Side-chain replacements in a minibinder against a Palleronia DUF6314 protein

The starting design is a 72-residue minibinder that sits against a DUF6314 domain-containing protein from Palleronia, meeting it mainly through a strand, a helix and a proline-rich tail. Every structure and effect described here is computed, and none has been confirmed by experiment.

Target sequence: MTPQLEDFEGAWRLTRIVADRRDTPDANFTGSARFTPDGPVLRYVETGRLEMGETVLEAEQSHLWRMDGNRFRVCFADGRPFHSFDASVLQPEARHDCAPDLYLVRYDFTAWPAWTAEWTVTGPRKDYVATSRYSRPDR

Starting design: VKLSEVFDNPLRITHVASGNRFEIRRRKADGEAVIFQVIDGELVFVDPDYDPDERAILERAIDLVPFPEPPQ

Co-folded model of the target and the binder:
């Protein structure tokens, strides 16, 4: 059973571990995500705390999610494409080329409604893996 | 000139220890990350020499958070 776009709606508990291979401490993000309908798209907003050693930041960012044929299409907030993946696959992969950086994502929906996104990011100033884990609040 | 015509949507950051609030936006023309501080609801450009310790924290956060650059 693959999730449909509407199955993402609402609030999610979000944790993320960022394992940086450039000899810097791992970073931990703890917070929430929310998908809110806005016409044919879902607005994705995540907020939380990023802990890098003793430094604590609060961070927020957003994207748009839409269905495009058989694919989910994730866009930046202004609608430009970010990545897309097969909506019929439980462990889809996607690629975002942004020279000089390369972003690869692997989603895992096999334990839905719990799901993960694993980003592998490489470039001149970037070499990290960020694993995001989503679950419904109050399970 | 509207901010959204020059810059992408922000990564919004608060440095908890100082309470200072920032928006990091990528310039659409070249993808460069530009750091603004939010002071009294206004965005103020943070030049490279402003508070080098706090700037280094923000630059590390940019490098560690999946804040992808838009395609060229």
């Amino acid at each position: 059973m693959t999730p449909q776009l509407e199955d993402f709606e609402g609030a999610w508990r979000l944790t993320r571990i960022v394992a940086d291979r450039r000899d810097t401490p791992d970073a931990n993000f703890t917070g929430s995500a929310r998908f809110t309908p806005d016409g044919p798209v879902l607005r994705y907003v995540e907020t939380g705390r990023l802990e890098m050693g003793e430094t604590v930041l609060e961070a927020e960012q957003s994207h748009l999610w839409r269905m495009d044929g058989n694919r989910f299409r994730v866009c930046f907030a202004d609608g430009r494409p970010f990545h897309s993946f097969d909506a019929s696959v439980l462990q889809p992969e996607a690629r975002h080329d942004c020279a000089p950086d390369l972003y690869l994502v692997r989603y895992d929906f096999t334990a839905w409604p719990a799901w993960t996104a694993e980003w592998t990011v490489t470039g001149p100033r970037k070499d990290y893996v960020a694993t995001s884990r989503y679950s419904r609040p109050d399970r | 000139v509207k901010l959204s015509e020059v810059f992408d949507n922000p990564l919004r950051i608060t440095h908890v220890a100082s309470g200072n609030r920032f928006e990091i936006r990528r310039r659409k023309a070249d993808g460069e990350a530009v750091i603004f501080q939010v002071i009294d609801g206004e965005l103020v450009f943070v030049d490279p020499d402003y508070d080098p310790d706090e700037r280094a924290i923000l630059e590390r956060a940019i490098d560690l958070v999946p804040f992808p650059e838009p395609p060229q």

Binder residues R12, T14 and V16 form backbone hydrogen bonds with the target strand at E60, E58 and V56, while the binder's I13, H15 and I57 gather around target L57. The helix rests on the target's V18 and M52, and the tail reaches its aromatic residues F76, F82 and Y103. Each candidate is made from, and compared with, the best design up to that point, called the parent sequence.

The first candidate, P66R, is predicted to associate with the target about as readily as the parent sequence, which is retained. The proline lies against target R16 and A130, whereas the arginine reaches target W119 and brings its positive charge near R16. The new contact may offset the repulsion, although neighbouring helix contacts also shift.

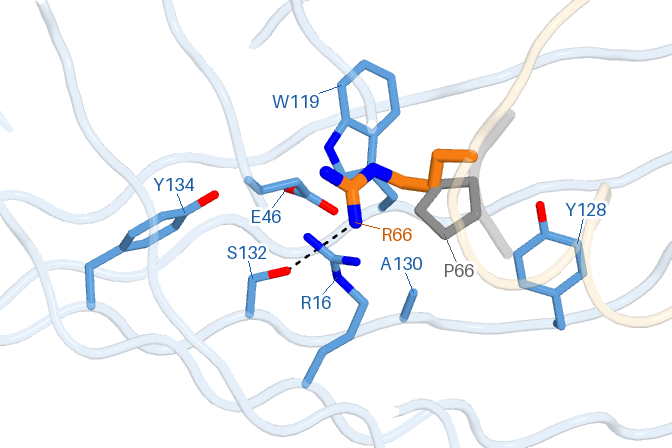
P66R beside target R16, W119 and A130, with the old side chain in gray, the new one in orange and target residues in blue. The close-ups each come from a single predicted structure, whose polar contacts are dashed; the discussion ignores those that don't recur across predictions.

With I13Q, computed affinity declines relative to the parent sequence. The isoleucine rests against target L57, but the glutamine candidate cannot be placed reliably on the target. A polar amide is probably a poor partner for that leucine, and the replacement is dropped.

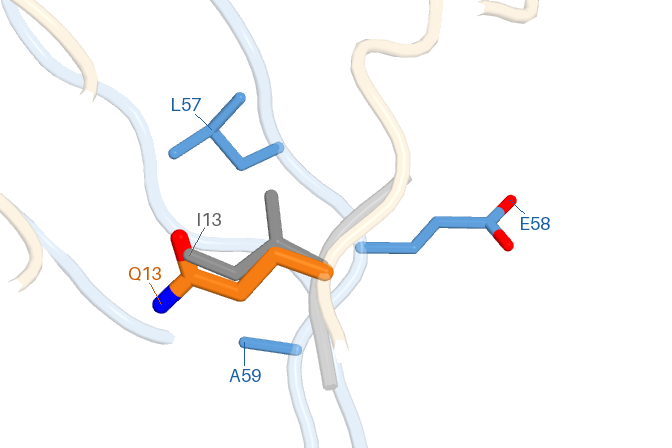
I13Q with target L57, E58 and A59.

The candidate combining R26D and A61L is expected, if tested, to come out far behind the parent sequence. Beforehand, binder R26 lies near the like-charged target K126, and A61 touches target M52. No dependable pose emerges afterwards. Crowding by the larger leucine is conceivable, but neither replacement can be blamed alone, and both are discarded.

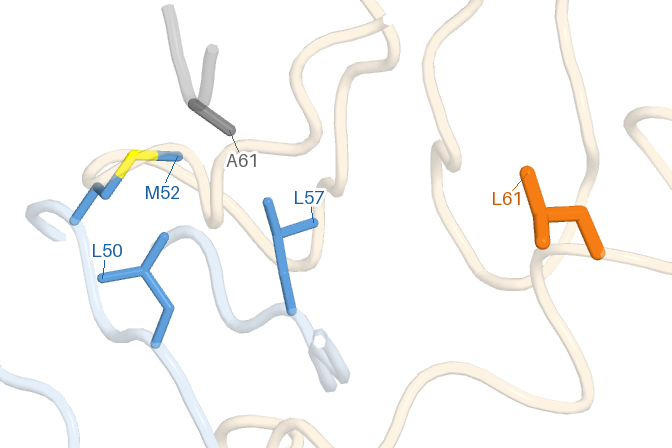
A61L laid onto the earlier design's pose, with target L50, M52 and L57.

Predicted binding by the L64F candidate resembles that of the parent sequence. Both side chains touch target V18 and M52, and the ring exchanges target D20 for A27 and L50. This largely nonpolar patch seems to accept a bigger residue without rewarding it, so leucine stays.

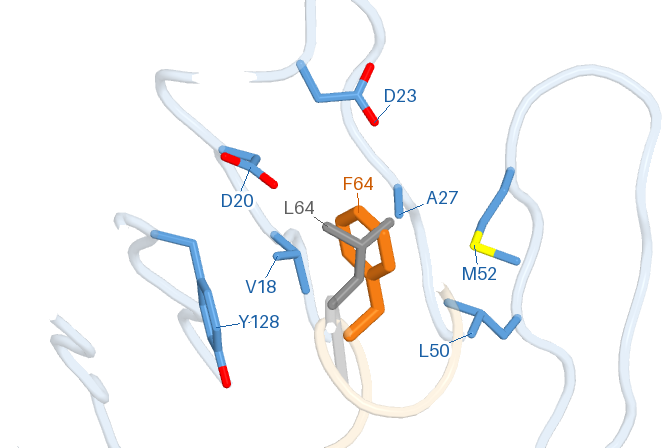
L64F among target V18, D20, A27, L50 and M52.

The I13L candidate outperforms the parent sequence in modelled binding. Leucine keeps the contact with target L57 and adds one with A59. Its branch lies one carbon farther from the backbone than that of isoleucine, which may help it span these nonpolar neighbours on one face of the target strand. I13L is carried forward.

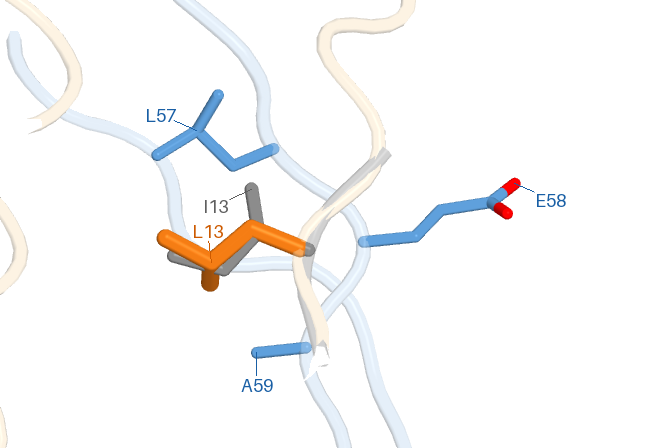
I13L with target L57, E58 and A59.

Together, D63N and P71H are predicted to leave the binder about as sticky toward the target as before. Asparagine gives up a salt bridge with target R125, and histidine only grazes target R80, where proline lay against both F76 and R80. Those contacts appear dispensable, and the parent sequence is unchanged.

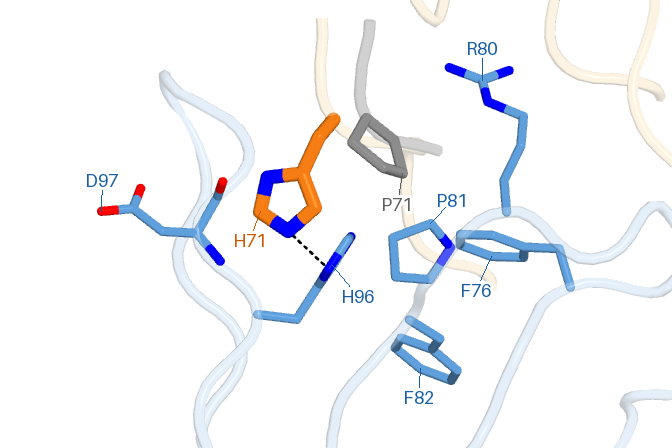
P71H near target F76, R80 and H96.

The candidate carrying R12Y and F67P is predicted to associate more readily than the parent sequence. Tyrosine keeps the backbone hydrogen bond with target E60 and lies against that residue in place of the salt bridge. At position 67, phenylalanine only skimmed target Q61 and Y103, whereas proline meets C98 and Y103 and makes a backbone hydrogen bond to H96. A better-seated tail is a plausible cause, but the two effects cannot be separated. Both replacements are kept.

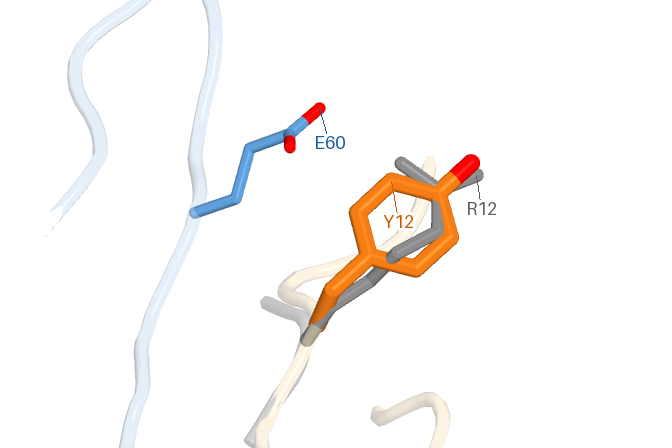
R12Y beside target E60.

With P66Y, computed affinity improves greatly over the parent sequence. The proline, by now resting on target F82 and Y103, gives way to a tyrosine that merely brushes target Q61, so the new side chain's contacts do not explain the gain. The cause may be a wider rearrangement, in which binder P67 takes over the site at F82 and Y103. Binder F7, N9 and L11 also gain contacts with target R80, F76 and Q61, respectively, while binder D8 loses both its unfavourable approach to target D78 and its salt bridge with R80. P66Y joins the parent sequence.

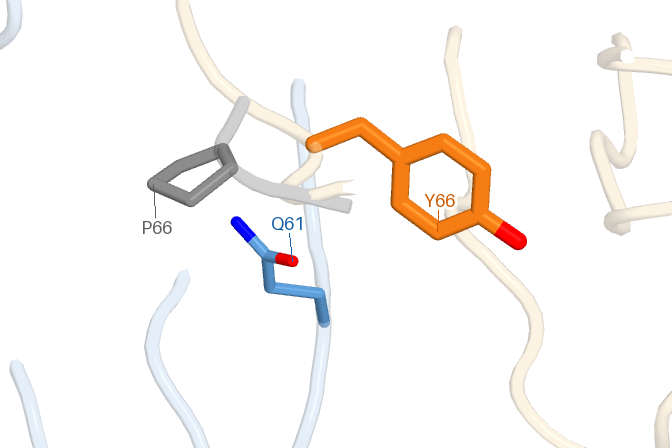
P66Y near target Q61, with the old binder laid onto the new pose.

A candidate with A17D and D63N is expected to come out roughly level with the parent sequence. Position 17 has no stable target contact in either form. Asparagine 63, like the aspartate, touches target K126 and makes a backbone hydrogen bond to target Y128, again suggesting that its charge matters little. Neither replacement is kept.

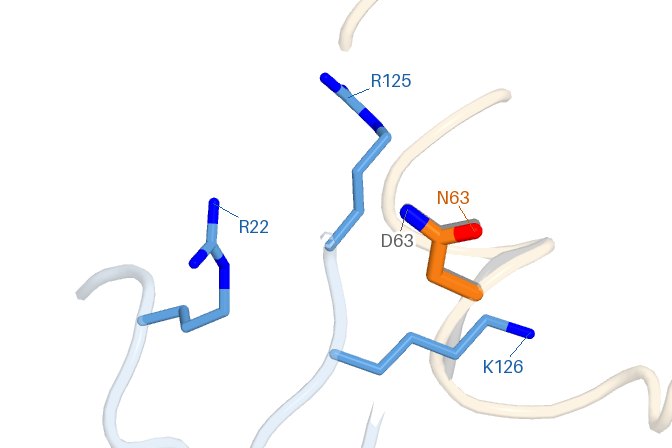
D63N with target R22, R125 and K126.

Modelled binding by the T14N candidate is similar to that of the parent sequence. The backbone hydrogen bond with target E58 persists, and asparagine adds a further hydrogen bond to the same residue. Such a bond may do little more than replace one with water, and threonine stays.

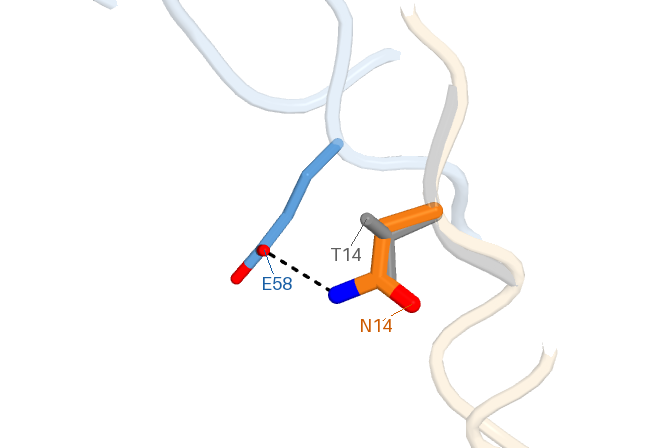
T14N beside target E58.

The E69R candidate underperforms the parent sequence in predicted binding. Both side chains lie against target F76 and R80, but glutamate forms a salt bridge with R80, whereas arginine sets a like charge beside it. This apparently outweighs any relief from removing an acid near target D78, and the replacement is rejected.

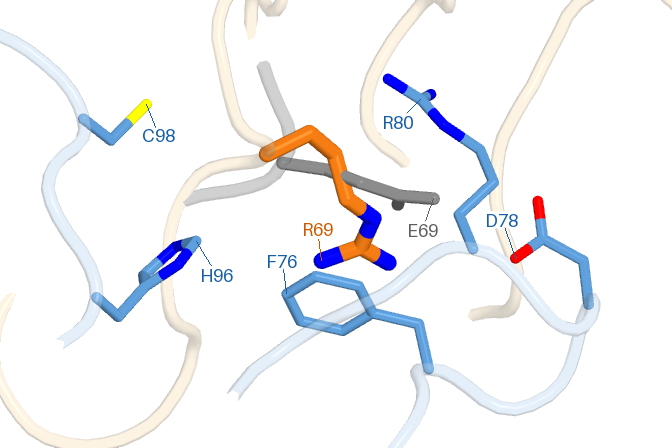
E69R with target F76, D78 and R80.

P67V is predicted to make the binder far less sticky toward the target. Valine still touches target F82 and Y103 and even adds F76, so local contacts do not account for the loss. Elsewhere, binder F7 leaves target R80, and binder N9 loses its hydrogen bond to the backbone of target A77. The proline ring may hold the tail in a shape that supports these contacts, and it is retained.

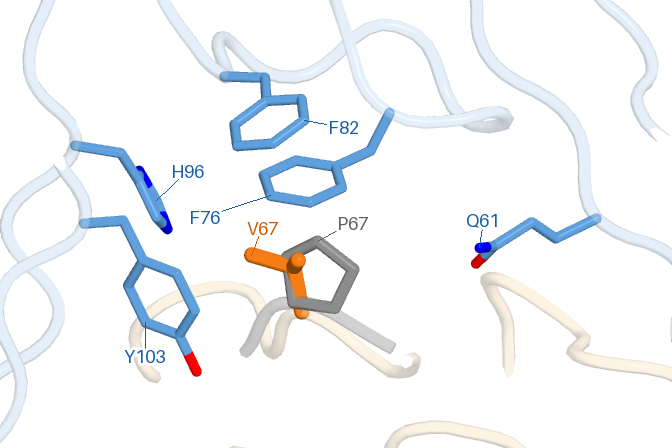
P67V among target F76, F82 and Y103.

The candidate pairing D8Y with E69I is predicted to associate less readily than the parent sequence. Tyrosine settles against target D78, which the aspartate scarcely reached, and isoleucine keeps contact with target F76 and R80 but forfeits the salt bridge. That loss would agree with the E69R result, although D8Y may contribute. Both replacements are dropped.

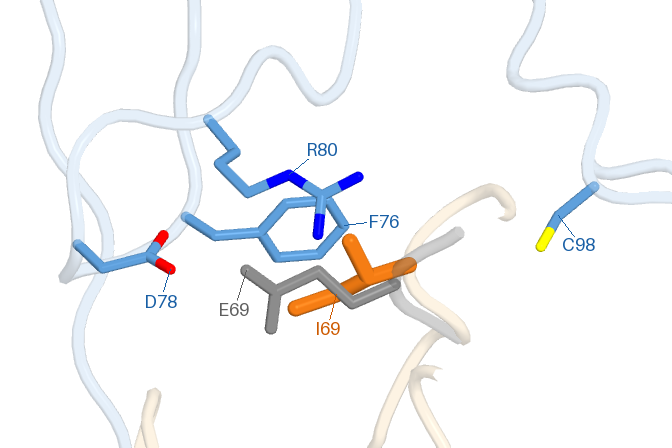
E69I with target F76, D78 and R80.

With N9R, computed affinity falls far below that of the parent sequence. Asparagine touches target F76 and forms a hydrogen bond with the backbone of target A77; arginine touches both residues but lacks the bond. Binder F7 and V65 also lose their contacts with target R80 and L50. The short amide probably fits here in a way the long, charged side chain cannot, and N9 stays.

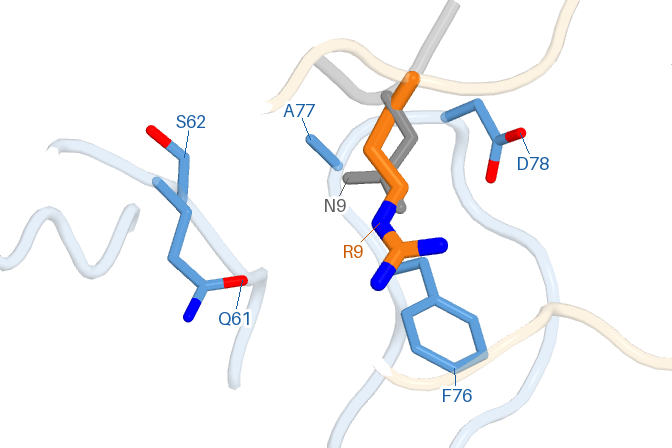
N9R near target F76, A77 and D78.

If tested, Y12F is expected to finish about even with the parent sequence. Phenylalanine preserves both the backbone hydrogen bond and the close contact with target E60, so the tyrosine hydroxyl seems to add little. The parent sequence stands.

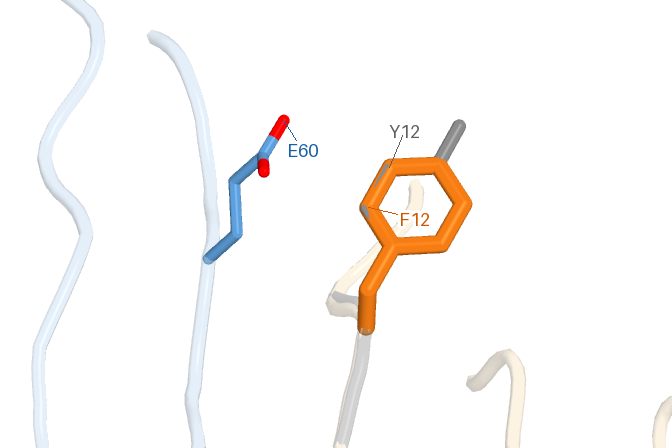
Y12F beside target E60.

Predicted binding by the L11V candidate trails that of the parent sequence by a wide margin. Leucine lies against target Q61, which the shorter valine hardly reaches. Binder F7, N9 and L13 also lose contact with target R80, F76 and L57, respectively, suggesting that the longer side chain helps seat both the strand and the preceding loop. Leucine is retained.

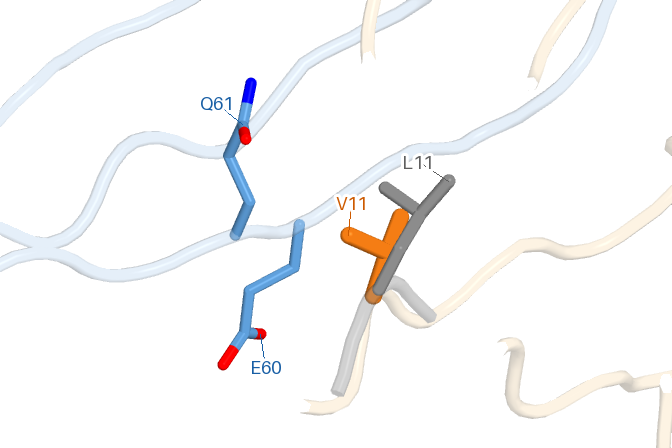
L11V with target E60 and Q61.

For the candidate bearing Y12K and L13I, modelled binding parallels that of the parent sequence. Lysine keeps the tyrosine's contacts with target E60, while isoleucine holds target L57 but loses A59. The earlier advantage of leucine may depend on its surroundings, or lysine may compensate for its removal. Neither replacement is adopted.

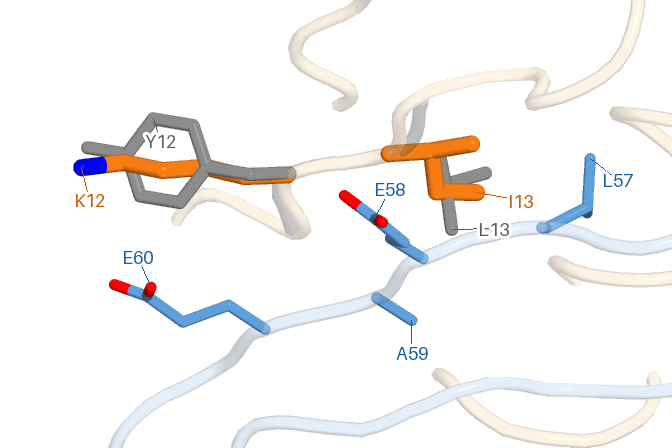
Y12K and L13I along target L57, E58, A59 and E60.

The best design overall carries R12Y, I13L, P66Y and F67P, and it is predicted to bind far better than the starting design, with a confidently modelled interface.

Final design: VKLSEVFDNPLYLTHVASGNRFEIRRRKADGEAVIFQVIDGELVFVDPDYDPDERAILERAIDLVYPPEPPQ

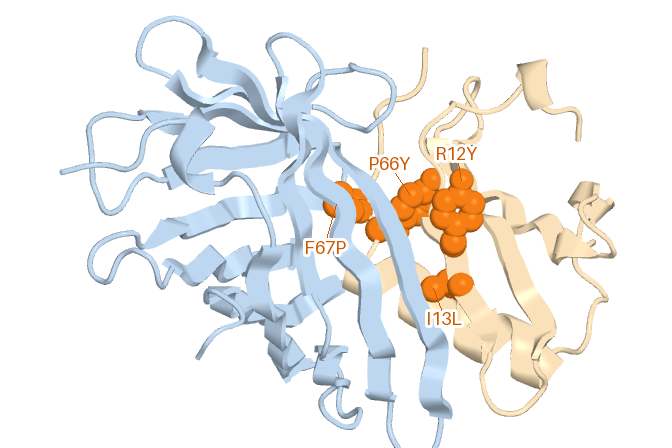
The whole final complex, with the target in pale blue, the binder in pale orange and the side chains of R12Y, I13L, P66Y and F67P as orange spheres.

Taken together, the predictions favour a binder that pairs its backbone with the target strand from V56 to E60. Along this pairing they favour leucine at binder position 11, long enough to reach target Q61, and leucine or isoleucine at 13, against target L57. Positions 12 and 14 appear more tolerant, as might be expected where the backbone supplies the hydrogen bonds. The helix covers the nonpolar patch around target V18 and M52, where either leucine or phenylalanine serves at binder position 64 and no charge seems necessary at 63.

Around the target's aromatic residues, the predictions favour tyrosine over proline at binder position 66, followed by proline at 67 against target F82 and Y103. They also favour glutamate at 69, opposite target R80, and asparagine at 9, bonded to the backbone of target A77. The changes to avoid are glutamine at 13, valine at 11 or 67, arginine at 9 or 69, and the combinations of R26D with A61L and D8Y with E69I.